Tuning a nanobody against a gamma-glutamylcyclotransferase family protein

The starting design is a nanobody that sits against helices and loops of a gamma-glutamylcyclotransferase family protein from Calditerrivibrio nitroreducens, using all three CDR loops and part of its framework.

Target: MKGALDTVEETKEKIFVYGTLKKGKQFNYLLSKAKFIGDAETVERYSLYFDGIPYLVKSDEVSYVKGEVYDIDSEMLKMIDAFEDHPNYYVREKIKVKLTGGDILSVWAYFFPEKRGKLIETGEY

Starting nanobody: QVQLVESGGGLVQAGGSLRLSCAASGFTISNAVLAWYRQAPGKEREWVAAIIIKVDITKYADSVKGRFTISRDNAKNTVYLQMNSLKPEDTAVYYCYVYKREGYWGQGTQVTVSA

Folding the sequences together gives this model.
Amino acid sequence: MKGALDTVEETKEKIFVYGTLKKGKQFNYLLSKAKFIGDAETVERYSLYFDGIPYLVKSDEVSYVKGEVYDIDSEMLKMIDAFEDHPNYYVREKIKVKLTGGDILSVWAYFFPEKRGKLIETGEY
Amino acid sequence: QVQLVESGGGLVQAGGSLRLSCAASGFTISNAVLAWYRQAPGKEREWVAAIIIKVDITKYADSVKGRFTISRDNAKNTVYLQMNSLKPEDTAVYYCYVYKREGYWGQGTQVTVSA
């Protein structure tokens, strides 16, 4: 049993964005208060599809998917979950990505459960 | 079928105000991202303001912060843009945009700000 003075330390999270949240894409403004960490690609191979917006899918191992890593707080994670309609549409999972400088990070990424649309063979949207 | 109908545009003198409305049908806005974009003659369409309804978070482009306010009325399924202290550079066609898994555009409403 612990005391009433427990301090809740704010947990920072990292997200990997590969689609419309990327710099120069339509919804990057949702990340305007987030700290950009760097460009990255996934350590494992996945597949990236496009049908109006991109869909990241685990089941085919086509490419190392390219994207960007941001630091976000819990409020921002809730906002991005709402934007992605998680868990009712995209489902986020922790994955490993490699920054341009070589560092490997554990980050949230939003997956779609089924292939949808046209394959982006390069893994870059 | 999703429809977005903007209204409230017009001609106004610099320093004036306008309120744009965007009435949505074919879905409920309570779980959507609602945004306003604008396109001035000869320029690309640019983002102006957004609200993420589910979490009630608003965002504004730097060029309009402090002058424009996005809001909504869930009962009327309508989003608003209150535009105060208008400047000639605000002259554009303003477009309502709704995003929920897919994006939908309205037809646009003209805002003209005279010097």

Residues are numbered sequentially along each chain, without an antibody numbering scheme. In CDR1, Val33 touches the target's Phe83, while CDR2 covers target residues Tyr29, Leu30, Met79 and Ala82. From the framework, Tyr37 hydrogen-bonds to the target's Gln26 and Trp47 rests on its Tyr29. CDR3 reaches target residues Gln26, Phe27, Ile53, Phe83, Asp85 and Tyr89.

All structures and binding changes here come from a model's predictions, and none is measured. Each design is compared with the reference, the best design up to that point.

1. What does Arg101Tyr do in CDR3? Predicted affinity rises, and this design becomes the reference. The arginine forms a salt bridge with the target's Asp85 and leans on its Tyr89. Tyrosine keeps the Tyr89 contact and both hydrogen-bonds to Asp85 and lies against it. A ring with a polar tip seems to suit this loop surface better than a flexible, charged chain.

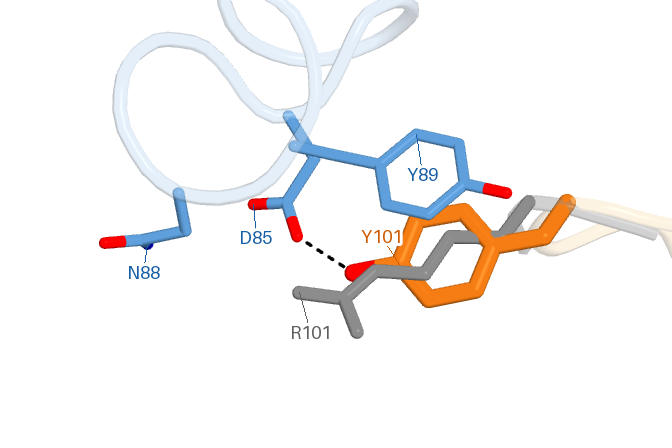
Arg101Tyr, with the old side chain in gray, the new one in orange, and target residues Asp85, Asn88 and Tyr89 in blue. In every panel, a dashed line is a polar contact in that particular model; the discussion ignores those that don't recur across predictions.

2. How does Tyr99Arg fare, also in CDR3? It is predicted to diminish binding greatly. Tyr99 lies against a hydrophobic patch formed by the target's Phe27, Ile53 and Phe83. Arginine keeps both phenylalanines, hydrogen-bonds to the Phe83 backbone and forms a salt bridge with target Glu84, but loses Ile53. The nanobody's Glu102 also ends up near the like-charged target Asp51. Poorer packing and repulsion may outweigh the new polar contacts.

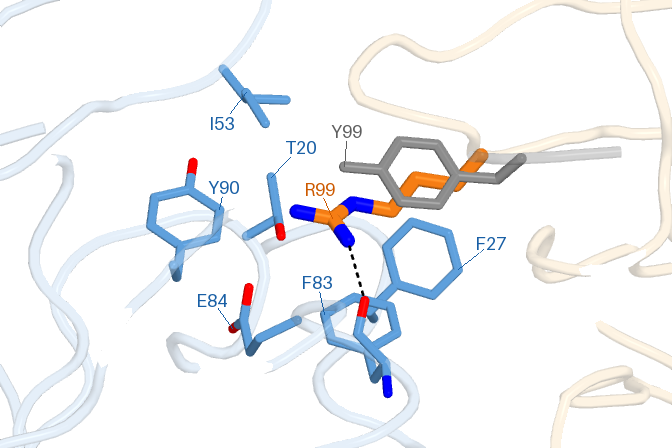
Tyr99Arg among target residues Phe27, Ile53, Phe83 and Glu84.

3. What about a neutral amide there, Tyr99Asn? Predicted affinity falls steeply. The model cannot place this design reliably, so its contacts are unknown. Asparagine is probably too short and polar to cover the patch that the ring occupies.

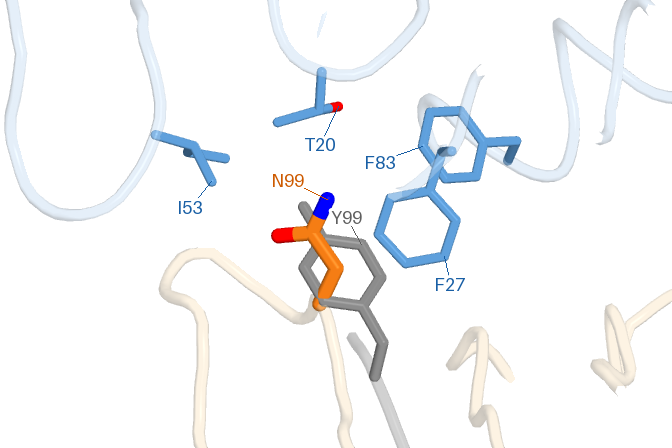
Tyr99Asn with target residues Thr20, Phe27, Ile53 and Phe83.

4. What follows from Tyr101Leu in CDR3? The predicted effect is strongly negative. Leucine still touches the target's Tyr89 but gives up both the hydrogen bond and the packing with Asp85. The bond from nanobody Tyr37 to target Gln26 disappears too. Hydrophobic contact alone appears insufficient at position 101.

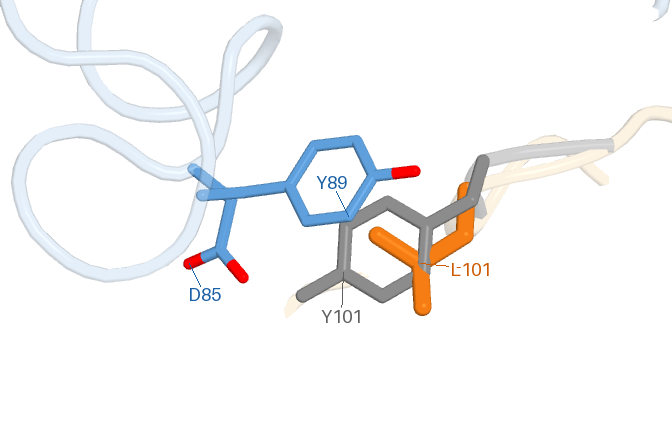
Tyr101Leu beside the target's Asp85 and Tyr89.

5. Does removing a hydroxyl with Tyr99Phe change anything? Predicted affinity holds about level, and the reference keeps Tyr99. Phenylalanine meets the same target residues, Phe27, Ile53 and Phe83. Together with the arginine and asparagine designs, this suggests that the aromatic ring does the work here.

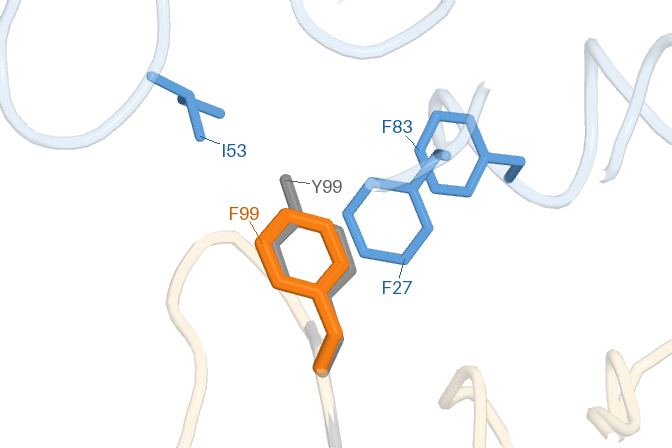
Tyr99Phe with the target's Phe27, Ile53 and Phe83.

6. What happens with Tyr97Gly, near the start of CDR3? Predicted affinity falls a long way. Tyr97 hydrogen-bonds to the target's Gln26 and lies against both Gln26 and Phe27, whereas glycine makes no consistent contact. New contacts appear elsewhere, but the nanobody's Tyr101 lets go of target Asp85. Beyond the missing ring, glycine's flexibility may unsettle the loop.

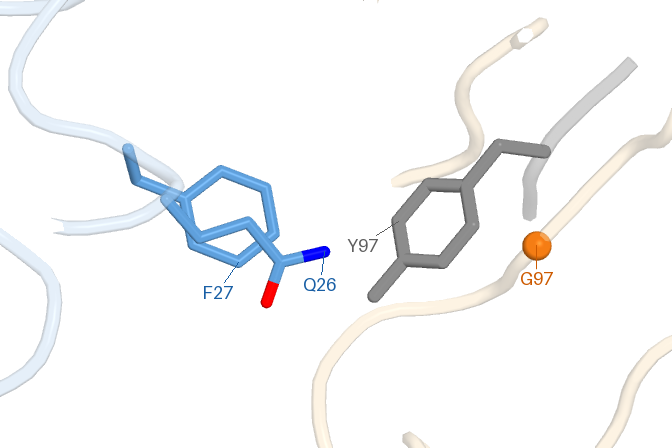
Tyr97Gly next to target residues Gln26 and Phe27.

7. How does CDR2 respond to Ile57Thr? The predicted effect is roughly neutral, so Ile57 stays. Both side chains touch the target's Met79, although the nanobody's Lys59 loses its own contact with that residue. Threonine shares isoleucine's branching near the backbone, which may preserve enough of the fit.

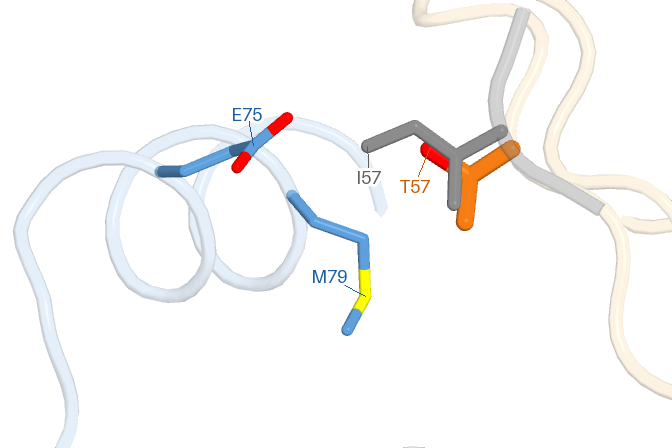
Ile57Thr near the target's Glu75 and Met79.

8. What does a ring do in CDR2, with Ile52Phe? The mutation is predicted to diminish binding severely. Ile52 nestles against the target's Leu30 and Met79, both on helices, while the phenylalanine design has no dependable modelled position. The ring is plausibly too large for the space between them.

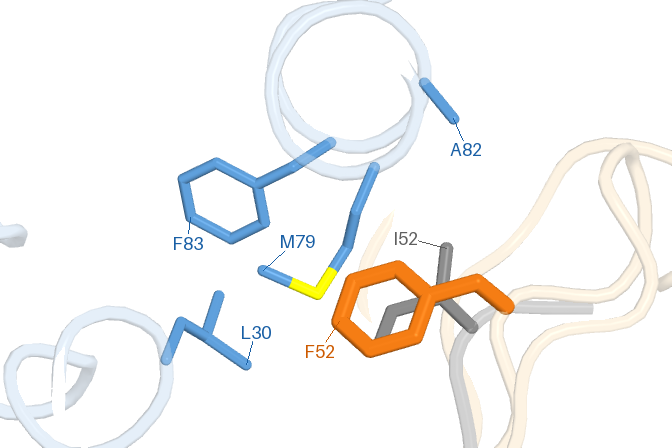
Ile52Phe among target residues Leu30, Met79, Ala82 and Phe83.

9. And Ala50Phe, earlier in CDR2? Predicted affinity falls sharply. Alanine touches only the target's Tyr29, and phenylalanine adds Phe27, Leu30 and Phe83. However, the nanobody's Ile52 trades target Leu30 for Ala82 and Phe83, and its Lys54 loses Ala82. The added contacts do not explain the result, though these shifts hint that the ring pushes CDR2 out of place.

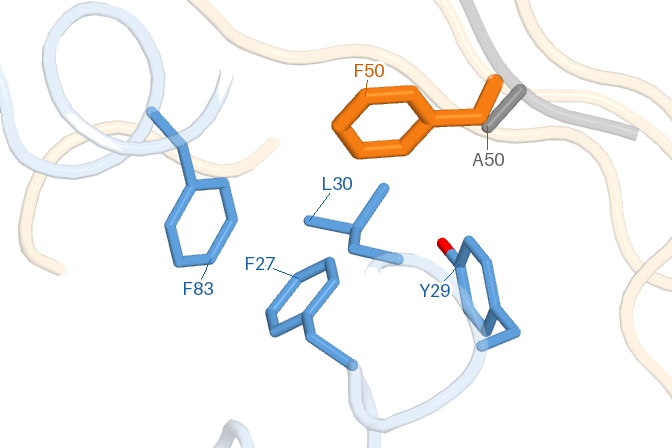
Ala50Phe with target residues Phe27, Tyr29, Leu30 and Phe83.

10. What comes of exchanging aromatics in CDR3, with Tyr97Trp? The predicted effect is large and negative. Tyrosine fits against the target's Gln26 and Phe27, but the model finds no trustworthy arrangement with tryptophan. Since glycine also fares badly, the site may depend on tyrosine's particular size and hydrogen-bonding geometry.

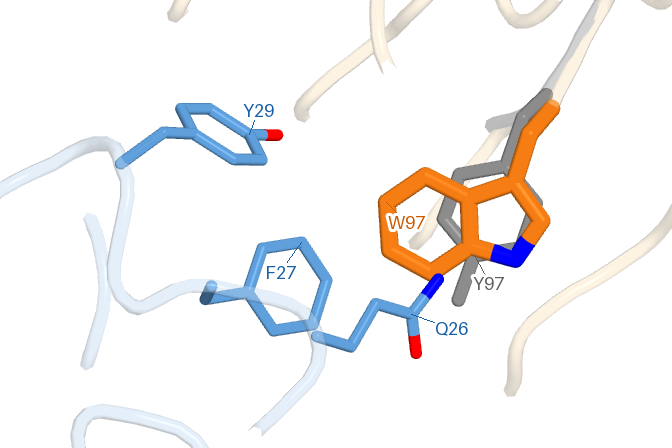
Tyr97Trp, overlaid on the reference's pose, with target residues Gln26, Phe27 and Tyr29.

11. Where does Tyr101Gly leave the design? Predicted affinity falls far below that of the reference, and the placement on the target becomes uncertain. Glycine has no side chain to offer the target's Asp85 or Tyr89. As with leucine, the result fits the idea that position 101 needs to engage both.

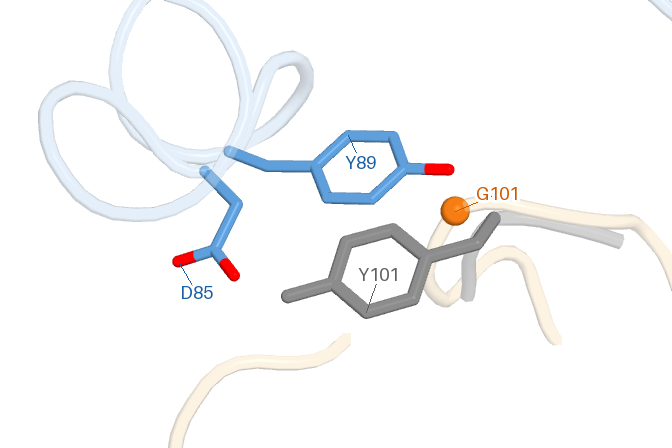
Tyr101Gly alongside target residues Asp85 and Tyr89.

12. How does a polar mutation in CDR2, Ile52Asn, turn out? It is predicted to diminish binding heavily, and no reliable complex emerges. Asparagine is close to isoleucine in size, so bulk is an unlikely cause. More probably, its amide is costly to bury against the target's hydrophobic Leu30 and Met79.

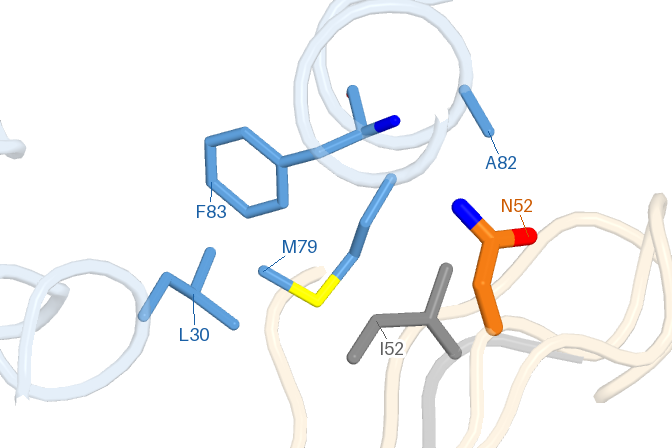
Ile52Asn with the target's Leu30, Met79, Ala82 and Phe83.

13. What is the effect of Val55Thr, further along CDR2? Predicted affinity falls. In the reference, Val55 rests on the target's Ala82. Threonine touches Met79 instead, and the nanobody's Lys59 loses its Met79 contact. The two side chains are nearly the same shape, so this helix face seems to prefer a methyl group to a hydroxyl.

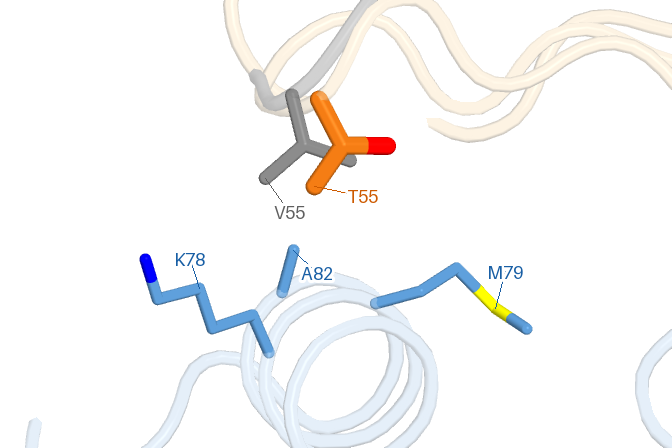
Val55Thr beside target residues Lys78, Met79 and Ala82.

14. What does Val33Trp do in CDR1? Its predicted effect is strongly negative. Valine sits against the target's Phe83, while the tryptophan design cannot be positioned with any certainty. The much larger side chain probably lacks room in this part of the interface.

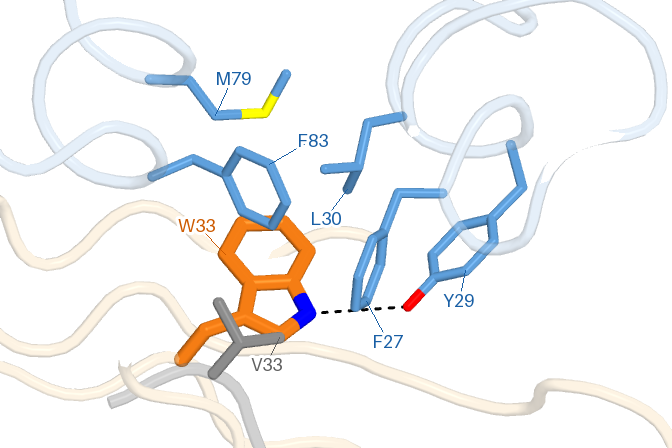
Val33Trp among target residues Phe27, Tyr29, Leu30, Met79 and Phe83.

15. What if CDR2 loses one carbon, through Ile52Val? This is predicted to boost binding, and the design becomes the reference, with Tyr101 carried along. Valine keeps the target's Met79 but no longer reaches Leu30, and the nanobody's Ile57 gains a contact with target Glu75. A smaller side chain that is still hydrophobic may let the loop settle more comfortably along the helix.

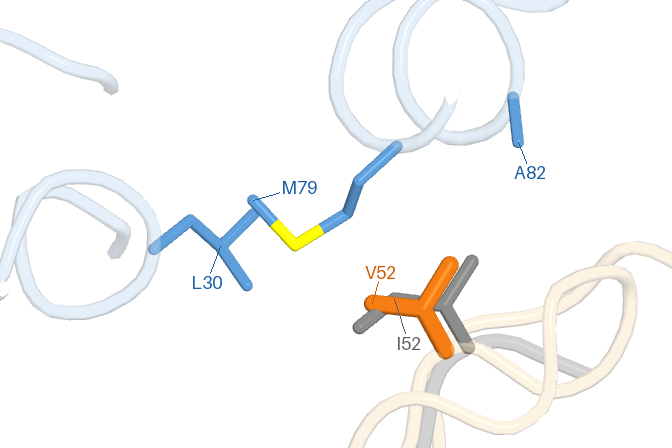
Ile52Val with target residues Leu30, Met79 and Ala82.

16. How does Val52Leu compare at the same position? Predicted affinity falls, so Val52 stays. Leucine touches the target's Leu30 as well as Met79, but its nanobody neighbours lose their target contacts: Val55 with Met79, Ile57 with Glu75, and Lys59 with Leu30. The longer side chain appears to prop the rest of the loop away.

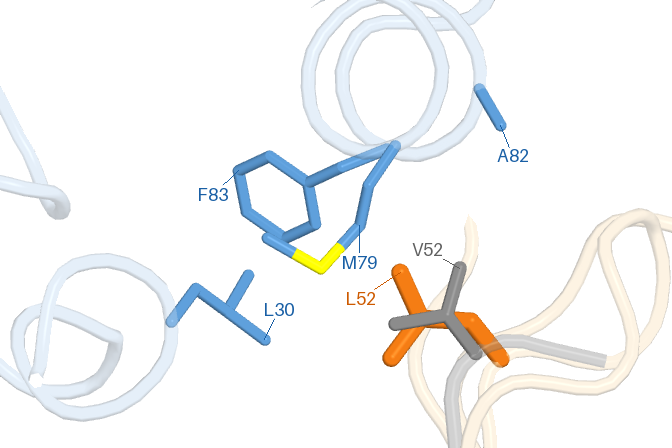
Val52Leu among the target's Leu30, Met79, Ala82 and Phe83.

The best design overall carries Arg101Tyr and Ile52Val. Its predicted affinity is higher than that of the starting nanobody, and its interface is modelled with confidence.

Final nanobody: QVQLVESGGGLVQAGGSLRLSCAASGFTISNAVLAWYRQAPGKEREWVAAIVIKVDITKYADSVKGRFTISRDNAKNTVYLQMNSLKPEDTAVYYCYVYKYEGYWGQGTQVTVSA

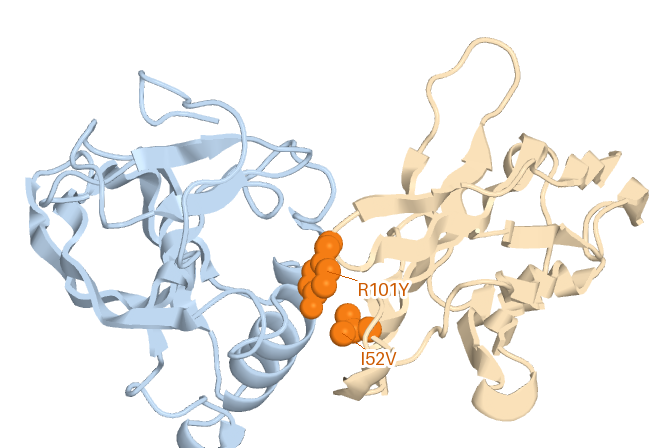
The final complex, with the target in pale blue, the nanobody in pale orange, and the side chains from Ile52Val and Arg101Tyr as orange spheres.

So what does this target want from a binder? In CDR3, the predictions favor aromatic side chains with distinct jobs. Tyrosine at 97 serves the target's Gln26 and Phe27, and neither glycine nor tryptophan can replace it. Tyrosine or phenylalanine at 99 covers the target's Phe27, Ile53 and Phe83. Tyrosine at 101 engages the target's Tyr89 and Asp85, and in the final design the nanobody's Lys100 adds a salt bridge to Asp85.

Along the target helix bearing Met79 and Ala82, the predictions favor compact hydrophobic residues, with valine at nanobody positions 52 and 55. Position 57 accepts either isoleucine or threonine. Framework residues Tyr37 and Trp47 still meet the target's Gln26 and Tyr29 in the final design, although no mutation tests their importance.

The predictions argue against large rings at nanobody positions 33, 50 and 52, polar side chains at 52 and 55, and giving up the rings at 97, 99 or 101. Extra contacts from one residue can come with lower predicted affinity, so the favored side chain is one that fits its own site while leaving its neighbours seated on the target.